Reading a nanobody interface on the CapF C-terminal domain

The target is the C-terminal domain of the capsular polysaccharide assembling protein CapF, from Chitinophagaceae. The binder is a nanobody, numbered here sequentially along the chain shown.

Target sequence: MSHQITDKCPIEVSPLSLINQDERGSTFRIENDRTGGYILAYRKAGSSSGRHYHTGRSKNKDPEILYLLSGEAFIRWRQLDEKDVKEIKVTSPSKVTIPVNIWHELVPISDCSFWEMNSLEDVQRDSVRVEYGE
Starting nanobody sequence: DVQLVESGGGLVQAGGSLGLSCAASGTTIKYGFLGWYRQAPGKQREMVATSYSETYSKYADSAKGRFTISRDNAKNTVYLQMNSLKPEDTAVYYCNYLKRIEGKPGKEYWGQGTQVTVSS

The predicted pose of the binder on its target:
């Protein structure tokens, strides 16, 4: 049976695996082999970040990997040749993997913190900004 | 400039229904967060319902099961359908729009409000 090609969201969202939970709180597993600098960001509810896509000029943006550490947010997205913006809701803690050439925007519903597995230089070298309606 | 105009308020008997509308101009609501808040005399303004997108909304506990927020992006309008109204729902109802600005904190806009009075 051939693998069916679908209209599914190309962004992968994987809840982190719980290792332990007790009176001190919770521990989750992260297995990530990327090295170099990272970005830790805090975003207020109702803010906007992104409105861009990456081409893979930076290896750490092919794919983009970020961890939503606290809060909940939409990731709004579209294929570059489409006008309609779609969305998925992400709750913490989750790993989010965004392929190259997928336009995306992070839209916090609550206050959020997240950790990008790339440096600021990766963002600066590999971001193509596209506003709504462009 | 963003403007919000509420309508649909009035006097209604307990158990009745009322539909509120909020027409926005100076912006498109398609990508924004829109909601309804209310303020009774002597109380703080409280959230009633928020539409985060065409498919995701949140409600205050006091509104769940009775009120429905909806939006019509083509008409640039958000609605609040209120059913099974109680005297405790008496308040001025305000439309709220949070305009998201990339790289900056969002900016809130408010309507002037519409009075809802629920008589027993």
């Amino acid at each position: 049976m051939s693998h069916q090609i679908t209209d599914k969201c190309p962004i992968e969202v994987s809840p982190l695996s719980l290792i332990n939970q007790d009176e001190r709180g919770s521990t989750f597993r992260i297995e990530n082999d990327r090295t170099g600098g990272y970005i830790l960001a805090y975003r207020k509810a109702g803010s906007s970040s992104g409105r861009h896509y990456h081409t893979g000029r930076s290896k750490n943006k092919d794919p983009e990997i970020l961890y939503l550490l606290s809060g909940e947010a939409f990731i709004r997205w579209r294929q570059l040749d489409e006008k309609d913006v779609k969305e998925i809701k992400v709750t913490s803690p989750s790993k989010v993997t965004i392929p190259v050439n997928i336009w995306h925007e992070l839209v916090p519903i609550s206050d959020c913190s997240f950790w990008e597995m790339n440096s600021l230089e990766d963002v600066q070298r590999d971001s193509v900004r596209v506003e709504y309606g462009e | 400039d963003v403007q919000l105009v509420e309508s649909g308020g009035g006097l209604v008997q307990a158990g009745g229904s009322l539909g509120l509308s909020c027409a926005a101009s100076g912006t498109t609501i398609k990508y924004g967060f829109l909601g309804w808040y209310r303020q009774a005399p002597g109380k703080q303004r409280e959230m009633v319902a928020t539409s985060y997108s065409e498919t995701y909304s949140k409600y205050a506990d006091s509104a769940k099961g009775r009120f429905t927020i909806s939006r019509d992006n083509a008409k640039n309008t958000v609605y609040l359908q209120m059913n099974s109204l109680k005297p405790e729902d008496t308040a001025v109802y305000y439309c709220n729009y949070l305009k998201r600005i990339e790289g900056k904190p969002g900016k809130e806009y408010w309507g002037q409000g519409t009075q809802v009075t629920v008589s027993s």

Both the structures and the outcomes below are computed, not measured: each call of stronger or weaker binding comes from scoring a predicted complex.

The site on the target has two characters. Its strands offer greasy residues, F74, V107, P108 and I109, set among charged ones, E72, R76, E87 and K89. Beside them lies a loop running from K44 to R51, rich in glycine and serine, with R129 and Y132 nearby. The starting nanobody meets the strands mostly with its first two binding loops, CDR1 and CDR2. There F33 packs on G46 and V107, Y52 and Y56 pack on F74 and I109, and K58 forms a salt bridge with E72. The third loop, CDR3, covers the glycine-rich stretch: L98 packs on G46, E102 pairs with R129, and the backbone of G103 hydrogen-bonds to the backbone of S48. Each variant below is compared with the current lead, the best design so far, which at first is this starting nanobody.

The first variant carries four replacements: Y31->W, Y52->E, L98->P and R100->Y. Their joint effect on binding is predicted to be unfavorable, by a large margin, so the starting design stays the lead. In that design, the binder's Y31 packs on V85 and Y132, Y52 on F74 and I109, and L98 on G46, while R100 makes a salt bridge with the target's E105 but sits near the like-charged R51 and R76. The variant's predicted complex is too uncertain to show what replaces these contacts. One plausible cost is the acidic side chain of E52 next to greasy F74 and I109, though the four changes cannot be separated.

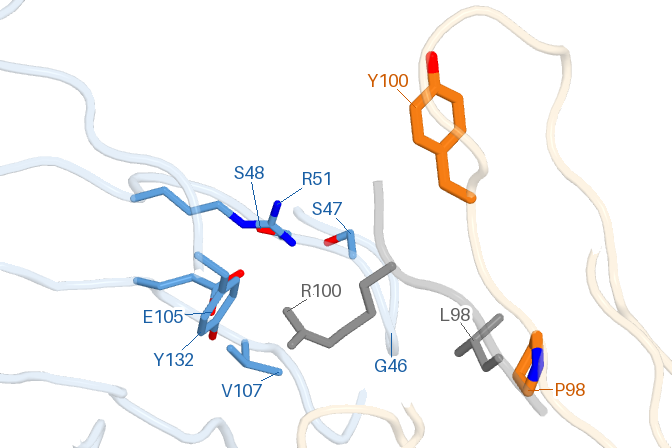
R100->Y and L98->P laid onto the earlier design's pose, with the old side chains in gray, the new ones in orange and target residues, including G46, R51, E105 and V107, in blue. These views use one predicted model apiece and draw its polar contacts as dashes; some don't hold up in repeat predictions, and the text doesn't count them.

The next variant makes one replacement, G103->Y in CDR3. Versus the current lead, it is predicted to bind worse, and the lead is kept. G103 has no side chain, and its backbone bonds to that of S48 on the target. No dependable pose emerges for the variant, so the fate of that bond is unknown. A large side chain may simply be hard to accommodate here.

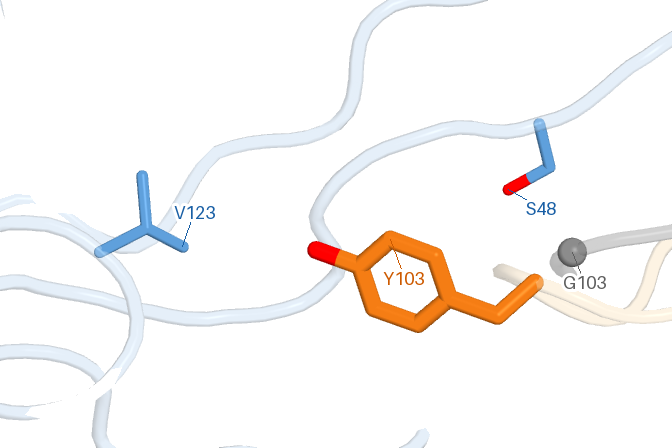
G103->Y in close-up, with target residues S48 and V123.

Four replacements come together next: Y31->F, S53->I, E102->I and G106->S. The variant is classed as affinity-reducing by the prediction, and the lead does not change. Before the change, S53 in CDR2 hydrogen-bonds to the target's E87, and E102 in CDR3 holds a salt bridge with R129 while packing on S48 and R51. G106 makes only slight contact with G46. Isoleucine cannot form the polar contacts of S53 or E102, which may contribute to the loss, but the modelled interface is unreliable and no single replacement can be blamed.

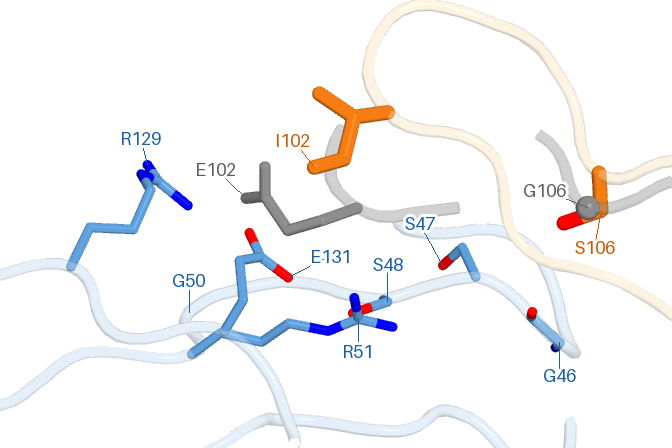
E102->I and G106->S laid onto the earlier design's pose, near target residues G46, S48, R51 and R129.

Now a single replacement at the center of CDR3: R100->S. With it, the predicted hold of the binder on the target tightens greatly, and this variant becomes the current lead. The old arginine packs on G46 and V107 and pairs with E105, but lies close to two target arginines, R51 and R76. The new serine gives up the salt bridge; its side chain hydrogen-bonds to the backbone of G46, and its own backbone bonds to R51. Elsewhere, Y31 gains packing on R76, F33 on F74 and Y56 on E72, while Y52 loses its backbone bond to R76. Relief from like-charge repulsion is a likely reason for the gain.

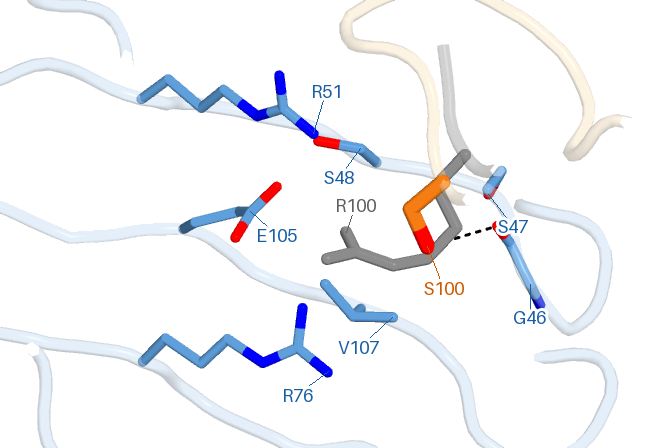
R100->S in close-up, with target residues G46, R51, R76, E105 and V107.

With S100 in place, the next variant tests L98->R. It yields a binder predicted to grip the target less firmly than the current lead, so it is set aside. L98 packs on the target's G46. R98 instead hydrogen-bonds to the backbone of A45, and Y56, over in CDR2, loses its packing on E72. The new polar contact apparently does not repay the loss of a compact, greasy side chain at this spot.

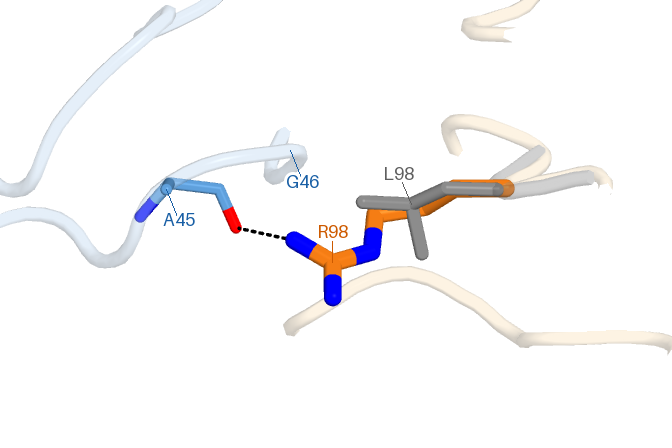
L98->R in close-up, with target residues A45 and G46.

The following variant combines F33->L, S53->T, S100->T and K104->N. Its predicted binding is far weaker than that of the current lead, which remains in place. In the lead, F33 packs on a broad greasy patch, G46, F74, V107, P108 and I109. S53 packs on F74, S100 bonds to G46 and R51, and K104 only grazes S47 and S48. The new contacts cannot be read with confidence. Leucine lacks the aromatic ring that F33 lays against this patch, a possible factor among four.

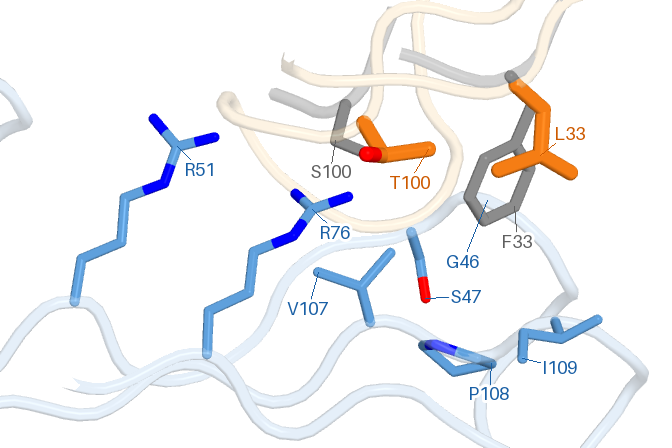
S100->T and F33->L laid onto the earlier design's pose, near target residues G46, R51, V107, P108 and I109.

A single CDR2 replacement follows: K58->H. Its predicted effect on binding is unfavorable, and the lead is retained. K58 forms a salt bridge with E72; H58 makes no lasting contact with the target. Y56 also loses both its hydrogen bond to E72 and its packing there. Histidine is shorter than lysine and usually carries less positive charge, which probably makes it a poorer partner for an acidic residue.

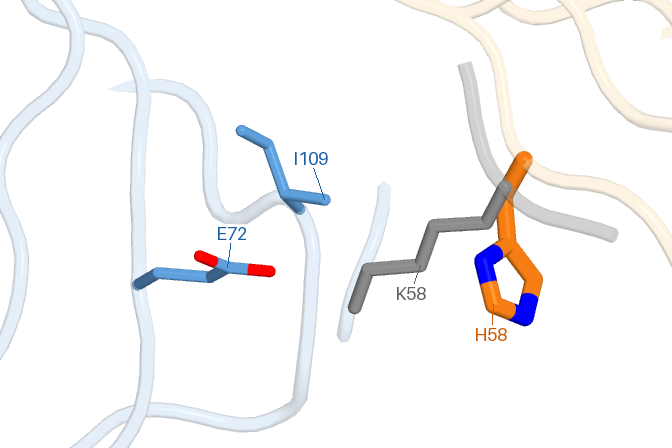
K58->H in close-up, with target residues E72 and I109.

Four replacements then arrive together: F33->W, Y52->G, S100->T and G106->S. Versus the current lead, this variant is predicted to bind far worse, and it is not carried forward. The starting points are F33 on its greasy patch, Y52 packed on F74 and I109, S100 bonded to G46 and R51, and G106 lightly touching G46 and S47. The model offers no trustworthy view of the result. Glycine at 52 removes an entire aromatic side chain, which may well hurt, though the other changes remain entangled with it.

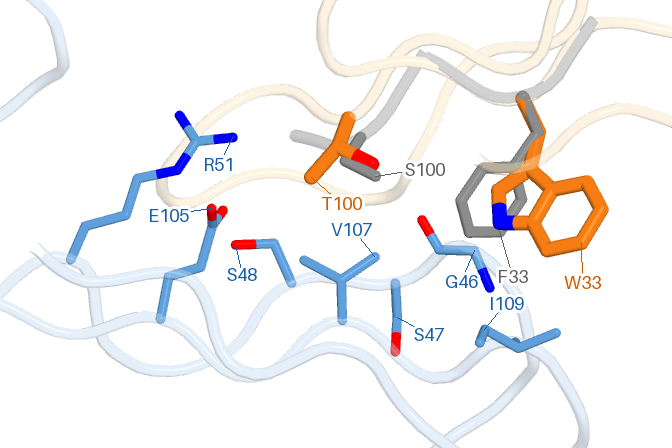
F33->W and S100->T laid onto the earlier design's pose, near target residues G46, R51, E105, V107 and I109.

The next variant makes S100->T alone. The prediction classes it as affinity-enhancing, a plain gain, and it becomes the current lead. S100 bonds to the backbone of G46 through its side chain and to R51 through its backbone. T100 keeps the backbone bond to R51 and adds another hydrogen bond to R51, while the one to G46 disappears. The contacts are traded rather than clearly increased, so they only partly explain the gain. This result also suggests that S100->T was not, by itself, what sank the two earlier combinations containing it.

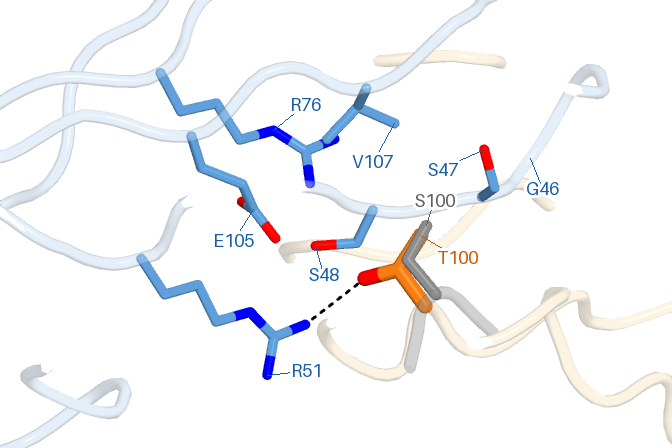
S100->T in close-up, with target residues G46, R51, R76 and V107.

Built on T100, the next variant combines Y31->F, Y56->H, L98->Y and I101->D. With these, the binder's predicted hold on the target loosens greatly, and the lead stands. Y56 is a busy residue: it hydrogen-bonds to E72 and packs on E72, F74, K89 and I109. Y31 packs on R76, V85 and Y132, L98 packs on G46, and I101 has only light contact with S48 and R51. The variant's own contacts are not resolved. Losing the larger aromatic surface of Y56 may matter, but this test does not isolate it.

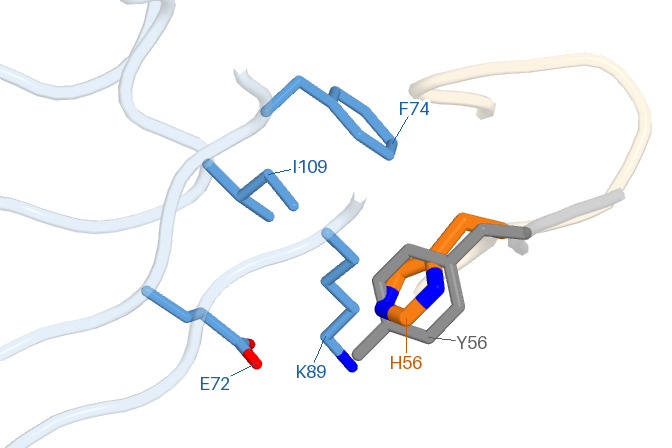
Y56->H in close-up, with target residues E72, F74, K89 and I109.

Another set of four follows: G32->N, T100->V, I101->L and E102->Y. It yields a binder predicted to grip the target more firmly than the current lead, a plain improvement, and all four are carried forward. N32, like G32, has no steady contact with the target. V100 gives up the bonds to R51 and packs on G46 and V107. The backbone of L101 now bonds to those of G46 and S48. E102 had a salt bridge with R129 but sat near the like-charged E131; Y102 instead packs on S48, S49, G50, R51 and R129, with side-chain hydrogen bonds to R129 and the backbone of G50. P105 gains packing on K44, while Y31 loses V85. The broader contact made by Y102 is a reasonable explanation, but the credit belongs to the set.

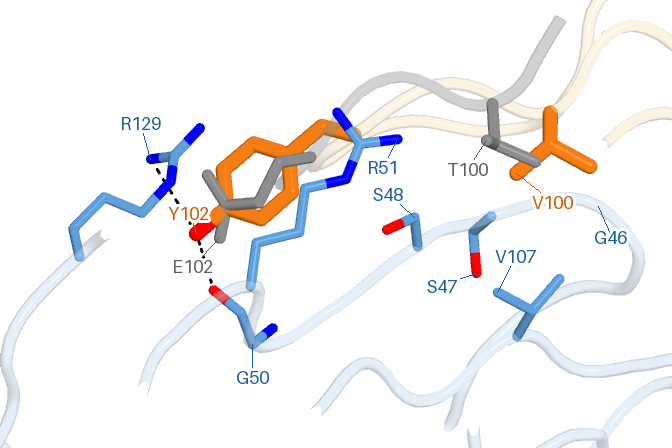
E102->Y and T100->V in close-up, with target residues G46, S48, G50, R51, V107 and R129.

Next comes Y52->W on its own. Binding is predicted to be weaker than that of the current lead, so Y52 stays. W52 still packs on F74 and I109 and even adds K89. Around it, though, S53 loses its packing on F74, and Y56 loses its hydrogen bond to E72 and its packing on I109. Y56 does gain contact with E87, and the backbone of G106 bonds to that of A45. The larger tryptophan may disturb its neighbors more than it helps.

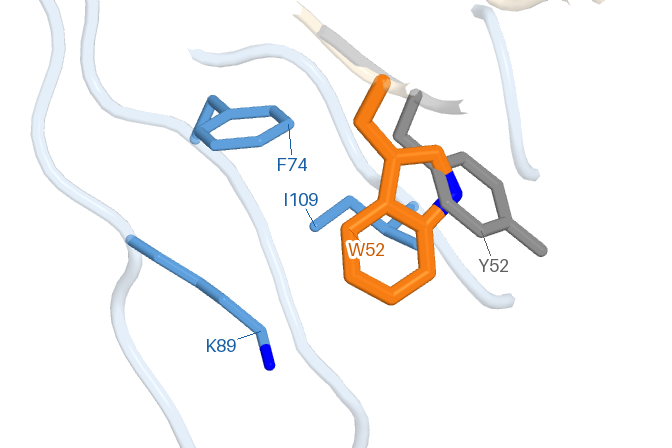
Y52->W in close-up, with target residues F74, K89 and I109.

The next variant joins F33->H, L101->T, Y102->H and G106->I. The predicted effect on binding is unfavorable, and strongly so; the lead is unchanged. At this stage F33 packs on F74 and I109, L101 holds its backbone bonds to G46 and S48, Y102 spreads across the loop and R129, and G106 brushes A45, G46 and S47. No reliable replacement interface is predicted. Histidine is smaller and more polar than either aromatic residue it replaces, a possible weakness at both positions.

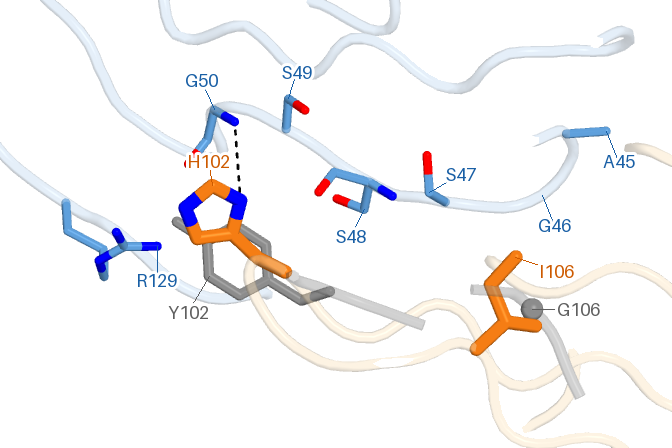
Y102->H and G106->I in close-up, with target residues A45, G46, S48, G50 and R129.

A single replacement near the end of CDR3 follows: P105->I. Versus the current lead, it is predicted to bind worse, and P105 is kept. The proline packs on K44, whereas I105 has only marginal contact with it. L101 also loses its backbone bond to G46. Isoleucine is no less greasy than proline, so greasiness alone does not explain the result; proline's greater rigidity may help this part of the loop.

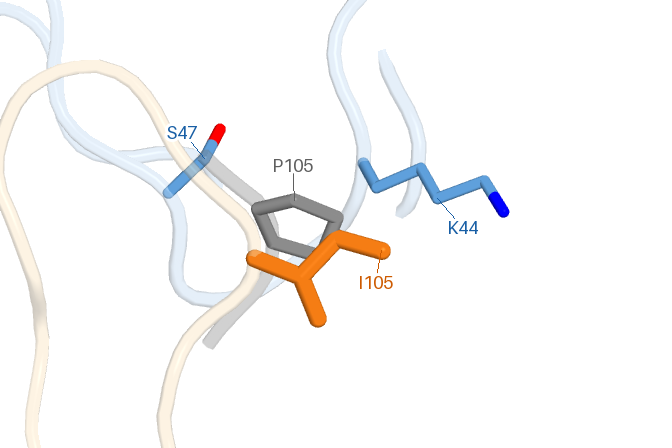
P105->I in close-up, with target residues K44 and S47.

The next variant tests Y102->Q alone. It is classed as affinity-reducing by the prediction, and the lead keeps its tyrosine. Q102 retains the hydrogen bond to the backbone of G50, adds one to S48 and still packs on R51. It loses the bond to R129 and the packing on S48, S49, G50 and R129, while Y31 regains V85. The likely cost is the aromatic ring, since glutamine remains able to hydrogen-bond.

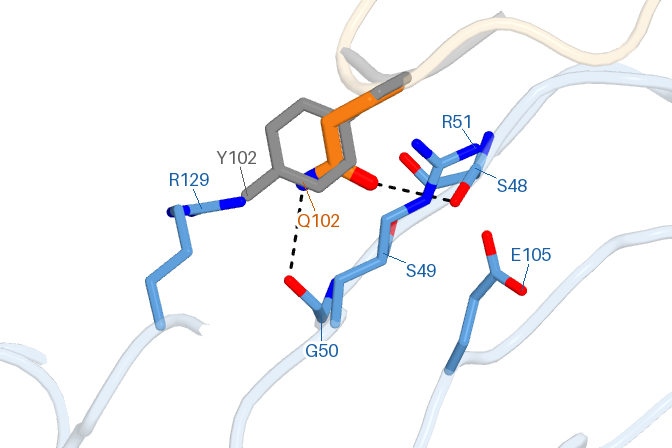
Y102->Q in close-up, with target residues S48, G50, R51 and R129.

Four replacements are combined next: Y52->W, K58->T, L101->Y and K104->T. The predicted hold on the target loosens greatly, and the variant is dropped. The lead has Y52 on F74 and I109, K58 paired with E72, L101 bonded through its backbone to G46 and S48, and K104 just reaching S47 and S48. The resulting pose is too doubtful to interpret. Threonine has no charge with which to answer E72, one likely contributor.

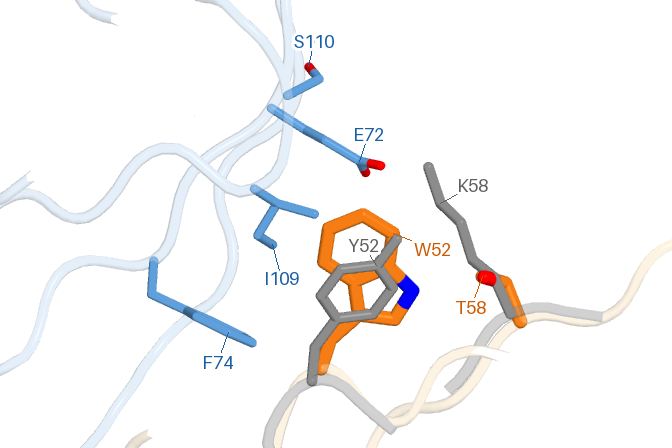
Y52->W and K58->T laid onto the earlier design's pose, near target residues E72, F74 and I109.

The last variant brings F33->L, L98->D, K104->S and G106->L. It is predicted to grip the target far less firmly than the current lead, which therefore stands. F33 packs on F74 and I109 and L98 on G46, while K104 and G106 contribute only light touches. The new arrangement cannot be trusted in detail. Aspartate puts a charge where a greasy side chain had packed, which may be part of the problem.

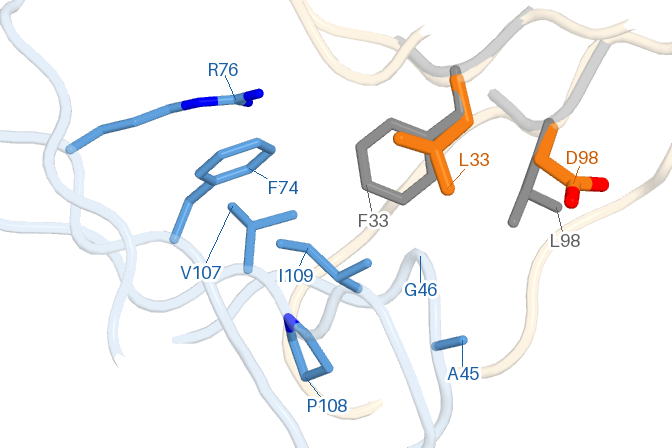
F33->L and L98->D laid onto the earlier design's pose, near target residues G46, F74, V107 and I109.

The overall best is therefore the variant that introduced N32, V100, L101 and Y102 together. Its binding is predicted to be far stronger than that of the starting nanobody.

Final nanobody sequence: DVQLVESGGGLVQAGGSLGLSCAASGTTIKYNFLGWYRQAPGKQREMVATSYSETYSKYADSAKGRFTISRDNAKNTVYLQMNSLKPEDTAVYYCNYLKVLYGKPGKEYWGQGTQVTVSS

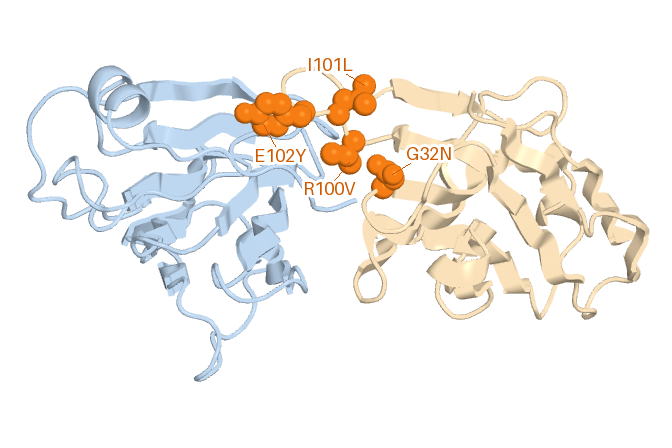
The whole final complex, with the target in pale blue, the binder in pale orange and the side chains that differ from the start shown as orange spheres.

What does this target want from a binder? On the strands, the predictions favor aromatic residues over F74 and I109. Y52 is the better supported choice, since even tryptophan alone is predicted to weaken binding there. F33 and Y56 look valuable too, but their replacements were tested only in company. K58 suits the acidic E72, and the loss with histidine alone supports keeping it. Y31 and S53 also make useful-looking contacts, with less certain importance.

Over the glycine-rich loop, the predictions favor a compact, greasy L98 against G46 and a small, uncharged residue at position 100. Serine and then threonine each improve the prediction on their own; valine does so only as part of a set. Y102 is favored over glutamine for its broad contact with the loop and R129. G103 should stay small, and P105 is preferred to isoleucine beside K44. L101 belongs to a successful set, but its own share is unknown.

The main things to avoid are a positive charge at 100, near the target's R51 and R76, a charged side chain at 98, and bulk at 103. Changes at 104 and 106 appear only in losing combinations, so their separate effects remain open. Throughout, a new hydrogen bond is no guarantee of a better prediction: what it displaces matters just as much.